# Mutating a minibinder against a cupin domain protein

The target was an (S)-ureidoglycine aminohydrolase cupin domain-containing protein from Actinomycetes.

Target sequence: MAIVLHRADRAELGAFAPKPTSTTEGQQEALRTVWTSPEGAEAGVWEATPGRFAATREGYHEVCQILSGRATVTPTGGEPVEIGPGDTLVTPAGWTGVWEVHETLRKTYLTIDLPSAPSGS

Starting binder: GRSQNRIKRLIKLAKDAGNDELLEELEEIYEELEGASSAEIYDAILAKYESASEEDKEILIKFFEMF

The predicted pose of the binder on its target:
């Protein structure tokens, strides 16, 4: 069975709320889960208004497609990268960095958990 | 699943910090929200964060760094 979210670029998400990791007053975010798997994958849509925040990817990869908006993503210890509509951004497991959203940005994402140790977690 | 892993990480942080009260609260959220969507779990942790002490906020904020 296939799961479809039509027009992910315009679909309604969950409620917008202040983003707790933001250093910008008034920055908000929202998300909508499209699918989760027993193996630790999740697909969904996320949106944030302009502002700056730290992000991490401990224990999972994220592959995302930018649908609209604009941001600068700066890996810890690395060079800033500009992203916008049509771009694919991959932040592999262990990645840390800072996002600065310049224009309200919407992305689809797929997160992929790293395999558990043999005894599980 | 995925959001349950994020709560497990918070539980570990609370345990490592010796914050037994927050640890118990997070374990209750983990059990109550088994099978819930990521958005439902996000909303629950956000509500907890907004009413939390500054000590508890230092741990809870790590959940939101995962987005």
């Amino acid at each position: 069975m296939a799961i479809v979210l039509h027009r992910a670029d315009r679909a309604e998400l969950g409620a917008f709320a202040p983003k707790p990791t933001s250093t910008t007053e008034g920055q908000q975010e929202a998300l909508r889960t499209v699918w989760t798997s027993p193996e630790g994958a999740e697909a969904g849509v996320w949106e944030a208004t302009p502002g700056r925040f730290a992000a991490t990817r401990e224990g999972y990869h994220e592959v995302c497609q930018i649908l609209s908006g604009r941001a600068t993503v700066t890996p810890t210890g690395g060079e800033p990268v500009e992203i916008g509509p049509g771009d694919t951004l991959v932040t592999p497991a262990g990645w840390t960095g800072v996002w600065e959203v310049h224009e309200t940005l919407r992305k689809t994402y797929l997160t992929i958990d790293l395999p558990s140790a043999p005894s599980g977690s | 699943g995925r959001s349950q892993n994020r709560i497990k990480r918070l539980i570990k942080l609370a345990k490592d910090a010796g914050n037994d009260e927050l640890l118990e609260e997070l374990e209750e959220i983990y059990e109550e929200l088994e099978g819930a969507s990521s958005a439902e779990i996000y909303d629950a942790i956000l509500a907890k964060y907004e009413s939390a002490s500054e000590e508890d906020k230092e741990i809870l904020i790590k959940f939101f760094e995962m987005f």

Every structure and every effect on binding was a computational prediction, not a measurement.

## Round 1: S3D + S38N

We begin with S3D + S38N, for which predicted affinity was lower than for the starting binder. Binder S38, in helix 3, had hydrogen-bonded to target T33, while S3 in helix 1 had no lasting contact. The variant could not be placed reliably. Asparagine may have fitted poorly where the small serine sat, but either mutation could have been responsible.

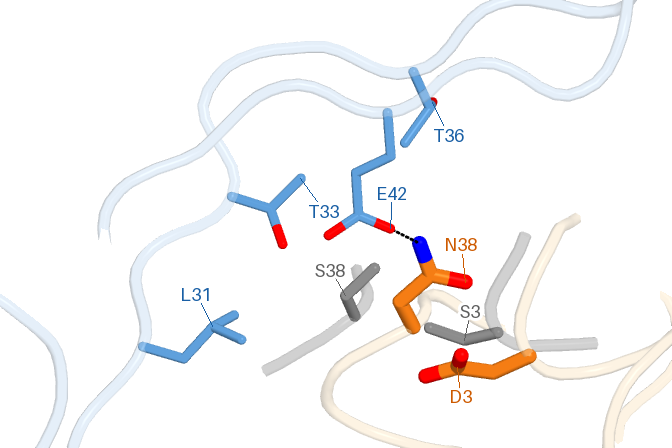
S38N and S3D are shown with target L31, T33, T36 and E42, with old side chains gray, new ones orange and target residues blue. Dashes in these pictures mark polar contacts in a single prediction; the text follows the consensus of the predictions, so the two can differ.

## Round 2: Y42V + M66T

Y42V + M66T was predicted to be damaging. Binder Y42 had lain against target E29 and L31 and hydrogen-bonded to E29, while the backbone of binder M66 had bonded to target Y60. Valine lacks tyrosine's reach and hydroxyl, a plausible cost, though the new complex was too uncertain to read.

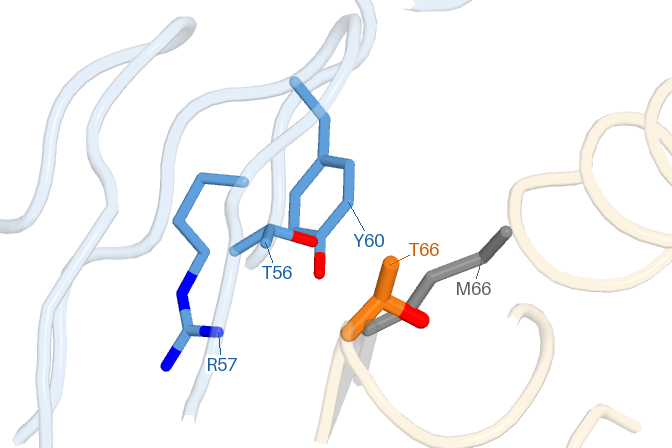
M66T is shown with target T56, R57 and Y60.

## Round 3: S38Y + A39F

Next came S38Y + A39F, which was expected to reduce affinity. Two large rings replaced the serine that bonded to target T33 and an alanine with no regular partner. No dependable binding mode emerged, perhaps because this end of helix 3 had little room for bulk.

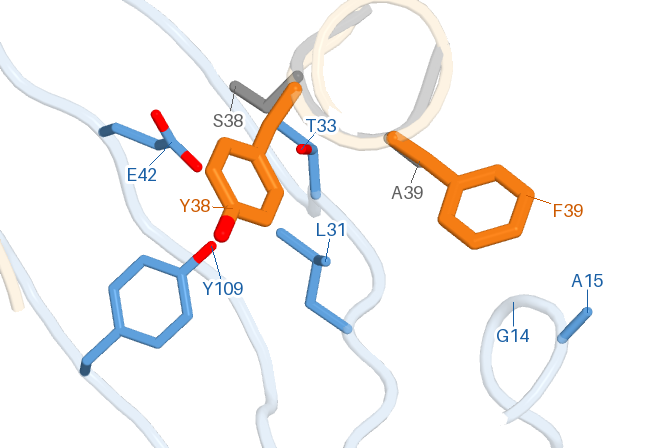
S38Y and A39F are laid onto the earlier pose, with target residues including L31, T33 and E42.

## Round 4: Y49D + F67H

With Y49D + F67H, predicted affinity fell, so the starting binder remained the parent sequence. Binder Y49 had rested on target P20, and the binder's terminal F67 on target L31. Polar replacements probably suited those nonpolar partners less well, although their own contacts could not be established.

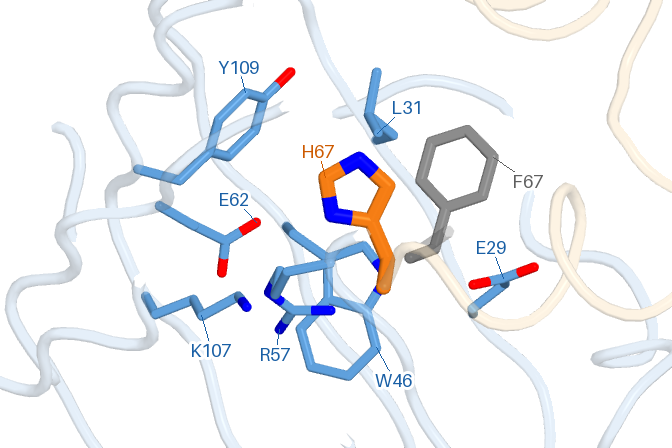
F67H appears with target residues including L31, W46 and Y109.

## Round 5: S37D + F67W

S37D + F67W was predicted to be advantageous, and the variant became the parent sequence. At binder loop position 37, neither serine nor aspartate held a steady contact. At 67, tryptophan kept phenylalanine's contact with target L31 and also reached target W46 and Y109. A broader ring covering more of this hydrophobic, aromatic patch was the likely explanation, though F67W was not tested alone.

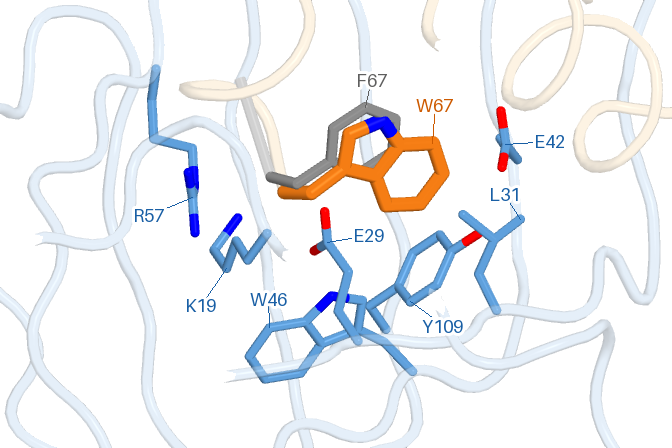
F67W appears with target residues including L31, W46 and Y109.

## Round 6: R2A + S38F

Predicted affinity for R2A + S38F was lower than for the new parent sequence. Binder S38 had hydrogen-bonded to target T33 and E42; phenylalanine instead met target A17, in a shifted pose. Binder R2 had only grazed target P38, whereas alanine touched L31 and bonded to T33 through its backbone.

Elsewhere, binder Y42 lost target E29, binder R6 formed a salt bridge with it, and binder N5 switched from target D113 to E42. The new contacts apparently did not make up for the old.

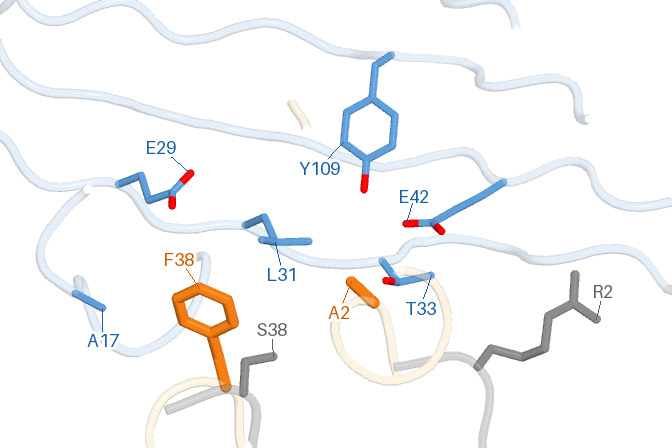
S38F and R2A are shown with the old binder laid onto the new pose, with target residues including A17, L31 and T33.

## Round 7: I45L + W67Q

The mutations I45L + W67Q were expected to reduce affinity. Binder I45 had made no consistent contact, so suspicion fell on removing the tryptophan ring from target L31, W46 and Y109. Where the smaller, polar glutamine settled was unclear.

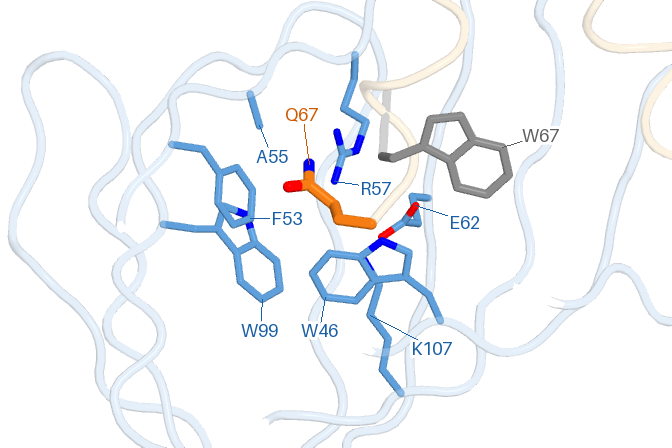
W67Q is drawn with target residues including W46, F53 and R57.

## Round 8: F64M + W67L

F64M + W67L was predicted to be severely damaging. Binder F64, in helix 4, had leaned on target P20, with a backbone hydrogen bond to K19, and the variant had no trustworthy placement. Both replacements were still hydrophobic, suggesting that greasiness alone could not substitute for the two flat aromatic side chains.

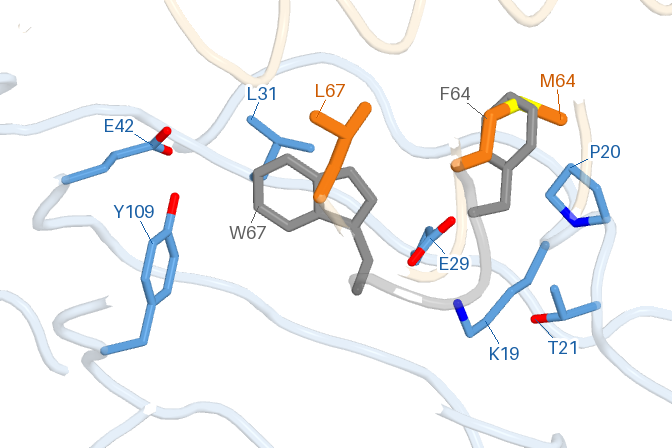
W67L and F64M are laid onto the earlier pose, with target residues including P20, L31 and Y109.

## Round 9: F64M + W67P

For F64M + W67P, predicted affinity was also far lower. The same two aromatic side chains were gone, and again no reliable complex formed. Proline offers little surface for target W46 and Y109 and constrains the backbone, but the shared F64M could have contributed to both results.

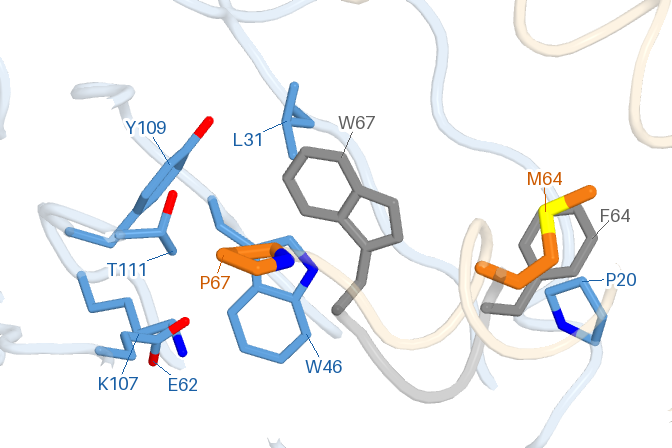
W67P and F64M appear with target residues including P20, W46 and Y109.

## Round 10: R2A + W67M

R2A + W67M lowered predicted affinity. Methionine still touched target L31, and its backbone bonded to target W46, but tryptophan's packing against W46 and Y109 disappeared. Binder A2 met target T33.

Binder Y42 gained contacts with target A17 and P18, and binder K62 a salt bridge with target E58. Meanwhile, binder N5 lost target D113 and binder E65 lost target T21. The missing aromatic packing may have tipped the balance.

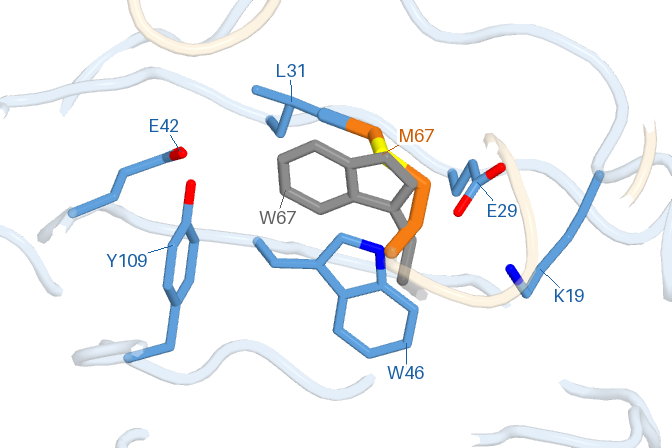
W67M is shown with target residues including L31, W46 and Y109.

## Round 11: R9K + Y42N

The prediction for R9K + Y42N was a loss of affinity. Binder R9, in helix 1, had lain against target Y60 and formed a salt bridge with D113. Lysine kept the charge with a shorter reach, while asparagine, like valine earlier, removed the ring facing target E29 and L31. The variant's position was uncertain, and the two effects could not be separated.

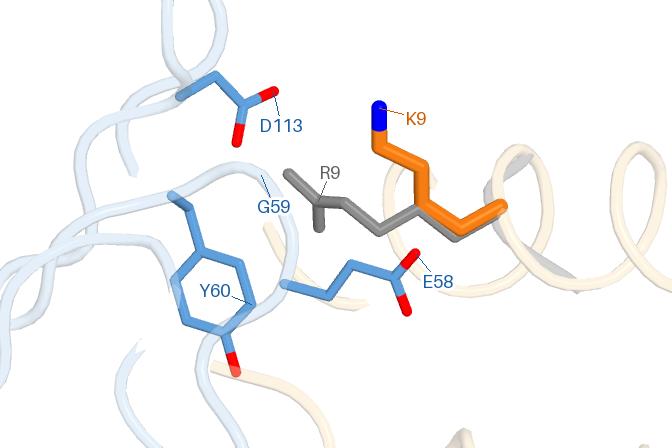
R9K is laid onto the earlier pose, with target E58, G59, Y60 and D113.

## Round 12: R2N + Q4A

R2N + Q4A was expected to enhance affinity, and both mutations joined S37D + F67W in the parent sequence. Where arginine had brushed target P38, asparagine lightly touched target S37, G40, E42, T111 and D113. Binder position 4 had no stable contact before or after. Such faint contacts did not explain the gain.

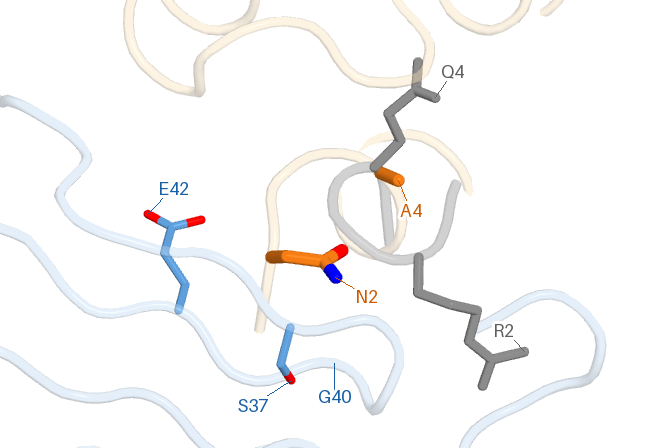
R2N and Q4A are shown with the old binder laid onto the new pose, with target S37, G40 and E42.

## Round 13: E65H + M66E

With E65H + M66E, predicted affinity was much higher, and both mutations were carried forward. At this end of helix 4, histidine preserved the contact with target T21 and the backbone pairing with T56, and added a hydrogen bond to the backbone of target A54.

Binder M66 had engaged only target Y60. Glutamate kept that packing and backbone bond, nestled against target T56 and E58, and hydrogen-bonded to T56, Y60 and the E58 backbone. A carboxylate can accept bonds from hydroxyls and backbone amides, which probably suited this site better than methionine did.

Farther away, binder N2 settled against target G40 and E42, pairing backbones with G40, while binder S38 lost its bond to E42. Neither mutation could be given sole credit.

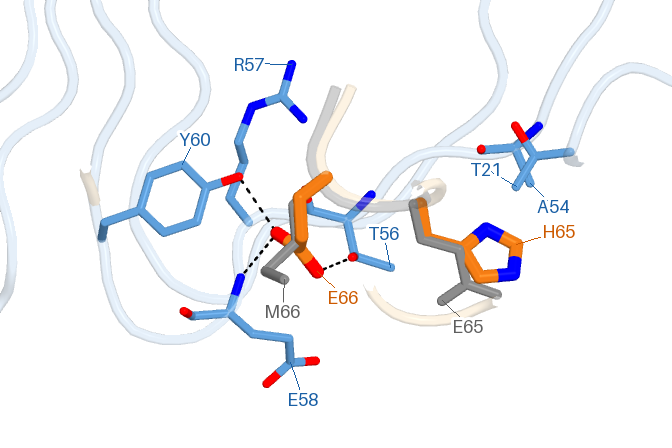
M66E and E65H appear with target residues including A54, T56, E58 and Y60.

## Round 14: E50D + F64L

Against that parent sequence, E50D + F64L was predicted to be highly damaging. Binder E50 had only skimmed target P18, whereas F64 had rested on P20. The variant gave no credible pose. Aromatic faces stack well on proline, so losing the ring was the likelier cause, although aspartate might also have weakened helix 3.

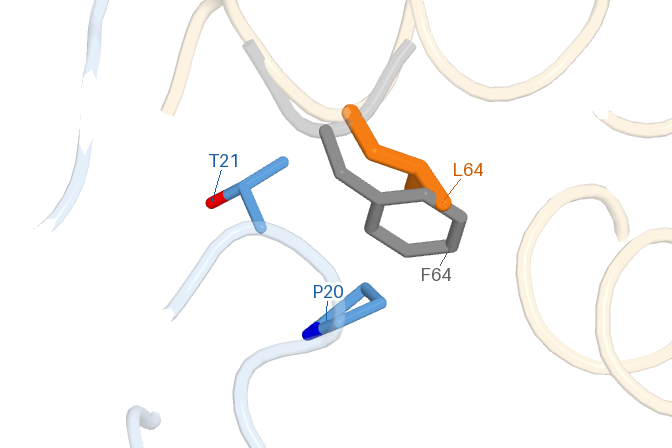
F64L is drawn with target P20 and T21.

## Round 15: A47E + W67R

A47E + W67R was expected to reduce affinity sharply. Binder position 47 had no persistent contact in either form. Arginine lay against target L31 and W46 and formed a salt bridge with E42, but lost Y109. Binder S38 regained its bond to target E42, while binder N2 and S3 lost their contacts with it, and N2 its backbone bond to target G40. The salt bridge seemed a poor trade for the ring and those N-terminal contacts.

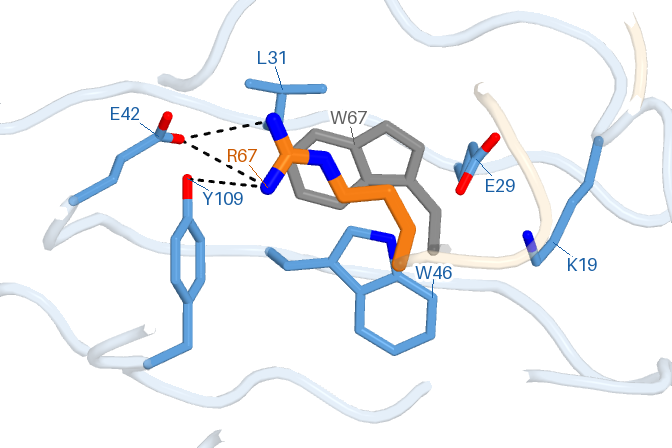
W67R appears with target residues including L31, E42, W46 and Y109.

## Round 16: F64Q + W67R

Predicted affinity dropped steeply with F64Q + W67R. Polar side chains replaced the rings on target P20 and on the L31, W46 and Y109 patch, and the binder could no longer be placed with confidence. Because the previous W67R variant had kept a defined pose, this hinted that F64 helped seat the binder.

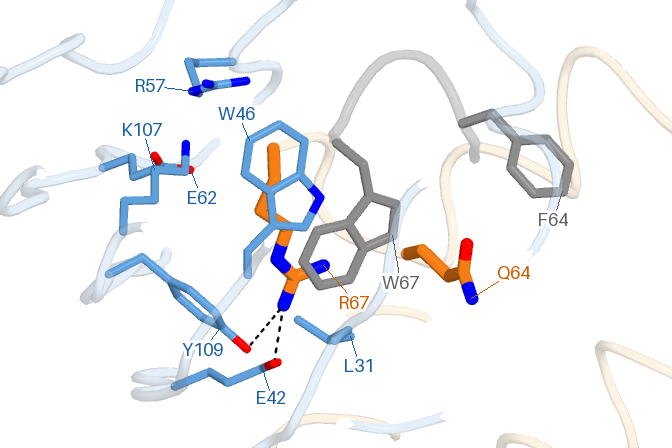
W67R and F64Q are shown with target residues including L31, W46 and Y109.

## R2N + Q4A + S37D + E65H + M66E + F67W

The best design came from round 13, with a confidently modelled interface and far higher predicted affinity than the starting binder.

Final binder: GNSANRIKRLIKLAKDAGNDELLEELEEIYEELEGADSAEIYDAILAKYESASEEDKEILIKFFHEW

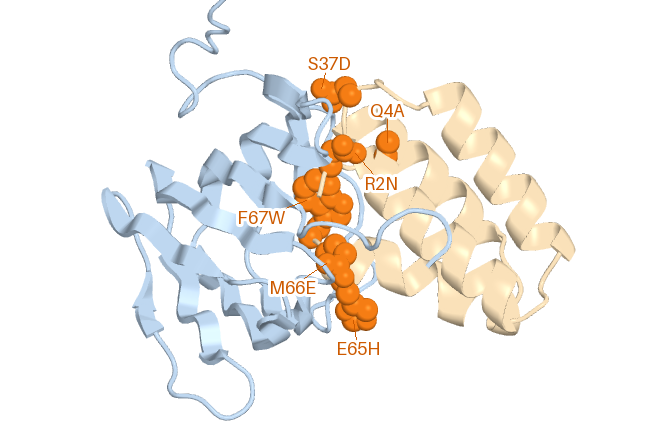
The whole final complex is shown with the target pale blue, the binder pale orange and side chains that differ from the start as orange spheres.

So what did this target want? The predictions favored a large aromatic side chain at binder position 67, with tryptophan spanning target L31, W46 and Y109, and phenylalanine at 64 against target P20. Between them, they favored hydrogen-bonding side chains: H65 toward the target's A54 backbone, and E66 toward target T56, E58 and Y60.

In helix 3, they favored a small hydroxyl at 38 beside target T33, and tyrosine at 42 against target E29 and L31. Binder L46, Y49 and I61 completed the nonpolar cover over target P20. Polar residues supplied further links: binder D37 bonded to the target's T33 backbone, and binder N2, S3 and N5 to target G40, E42 and D113, respectively.

The predictions disfavored variants that enlarged position 38 or removed the ring at 42, 49, 64 or 67, and hydrophobic substitutes did not rescue those at 42, 64 or 67. Since every round changed two residues, each of these preferences remained an inference.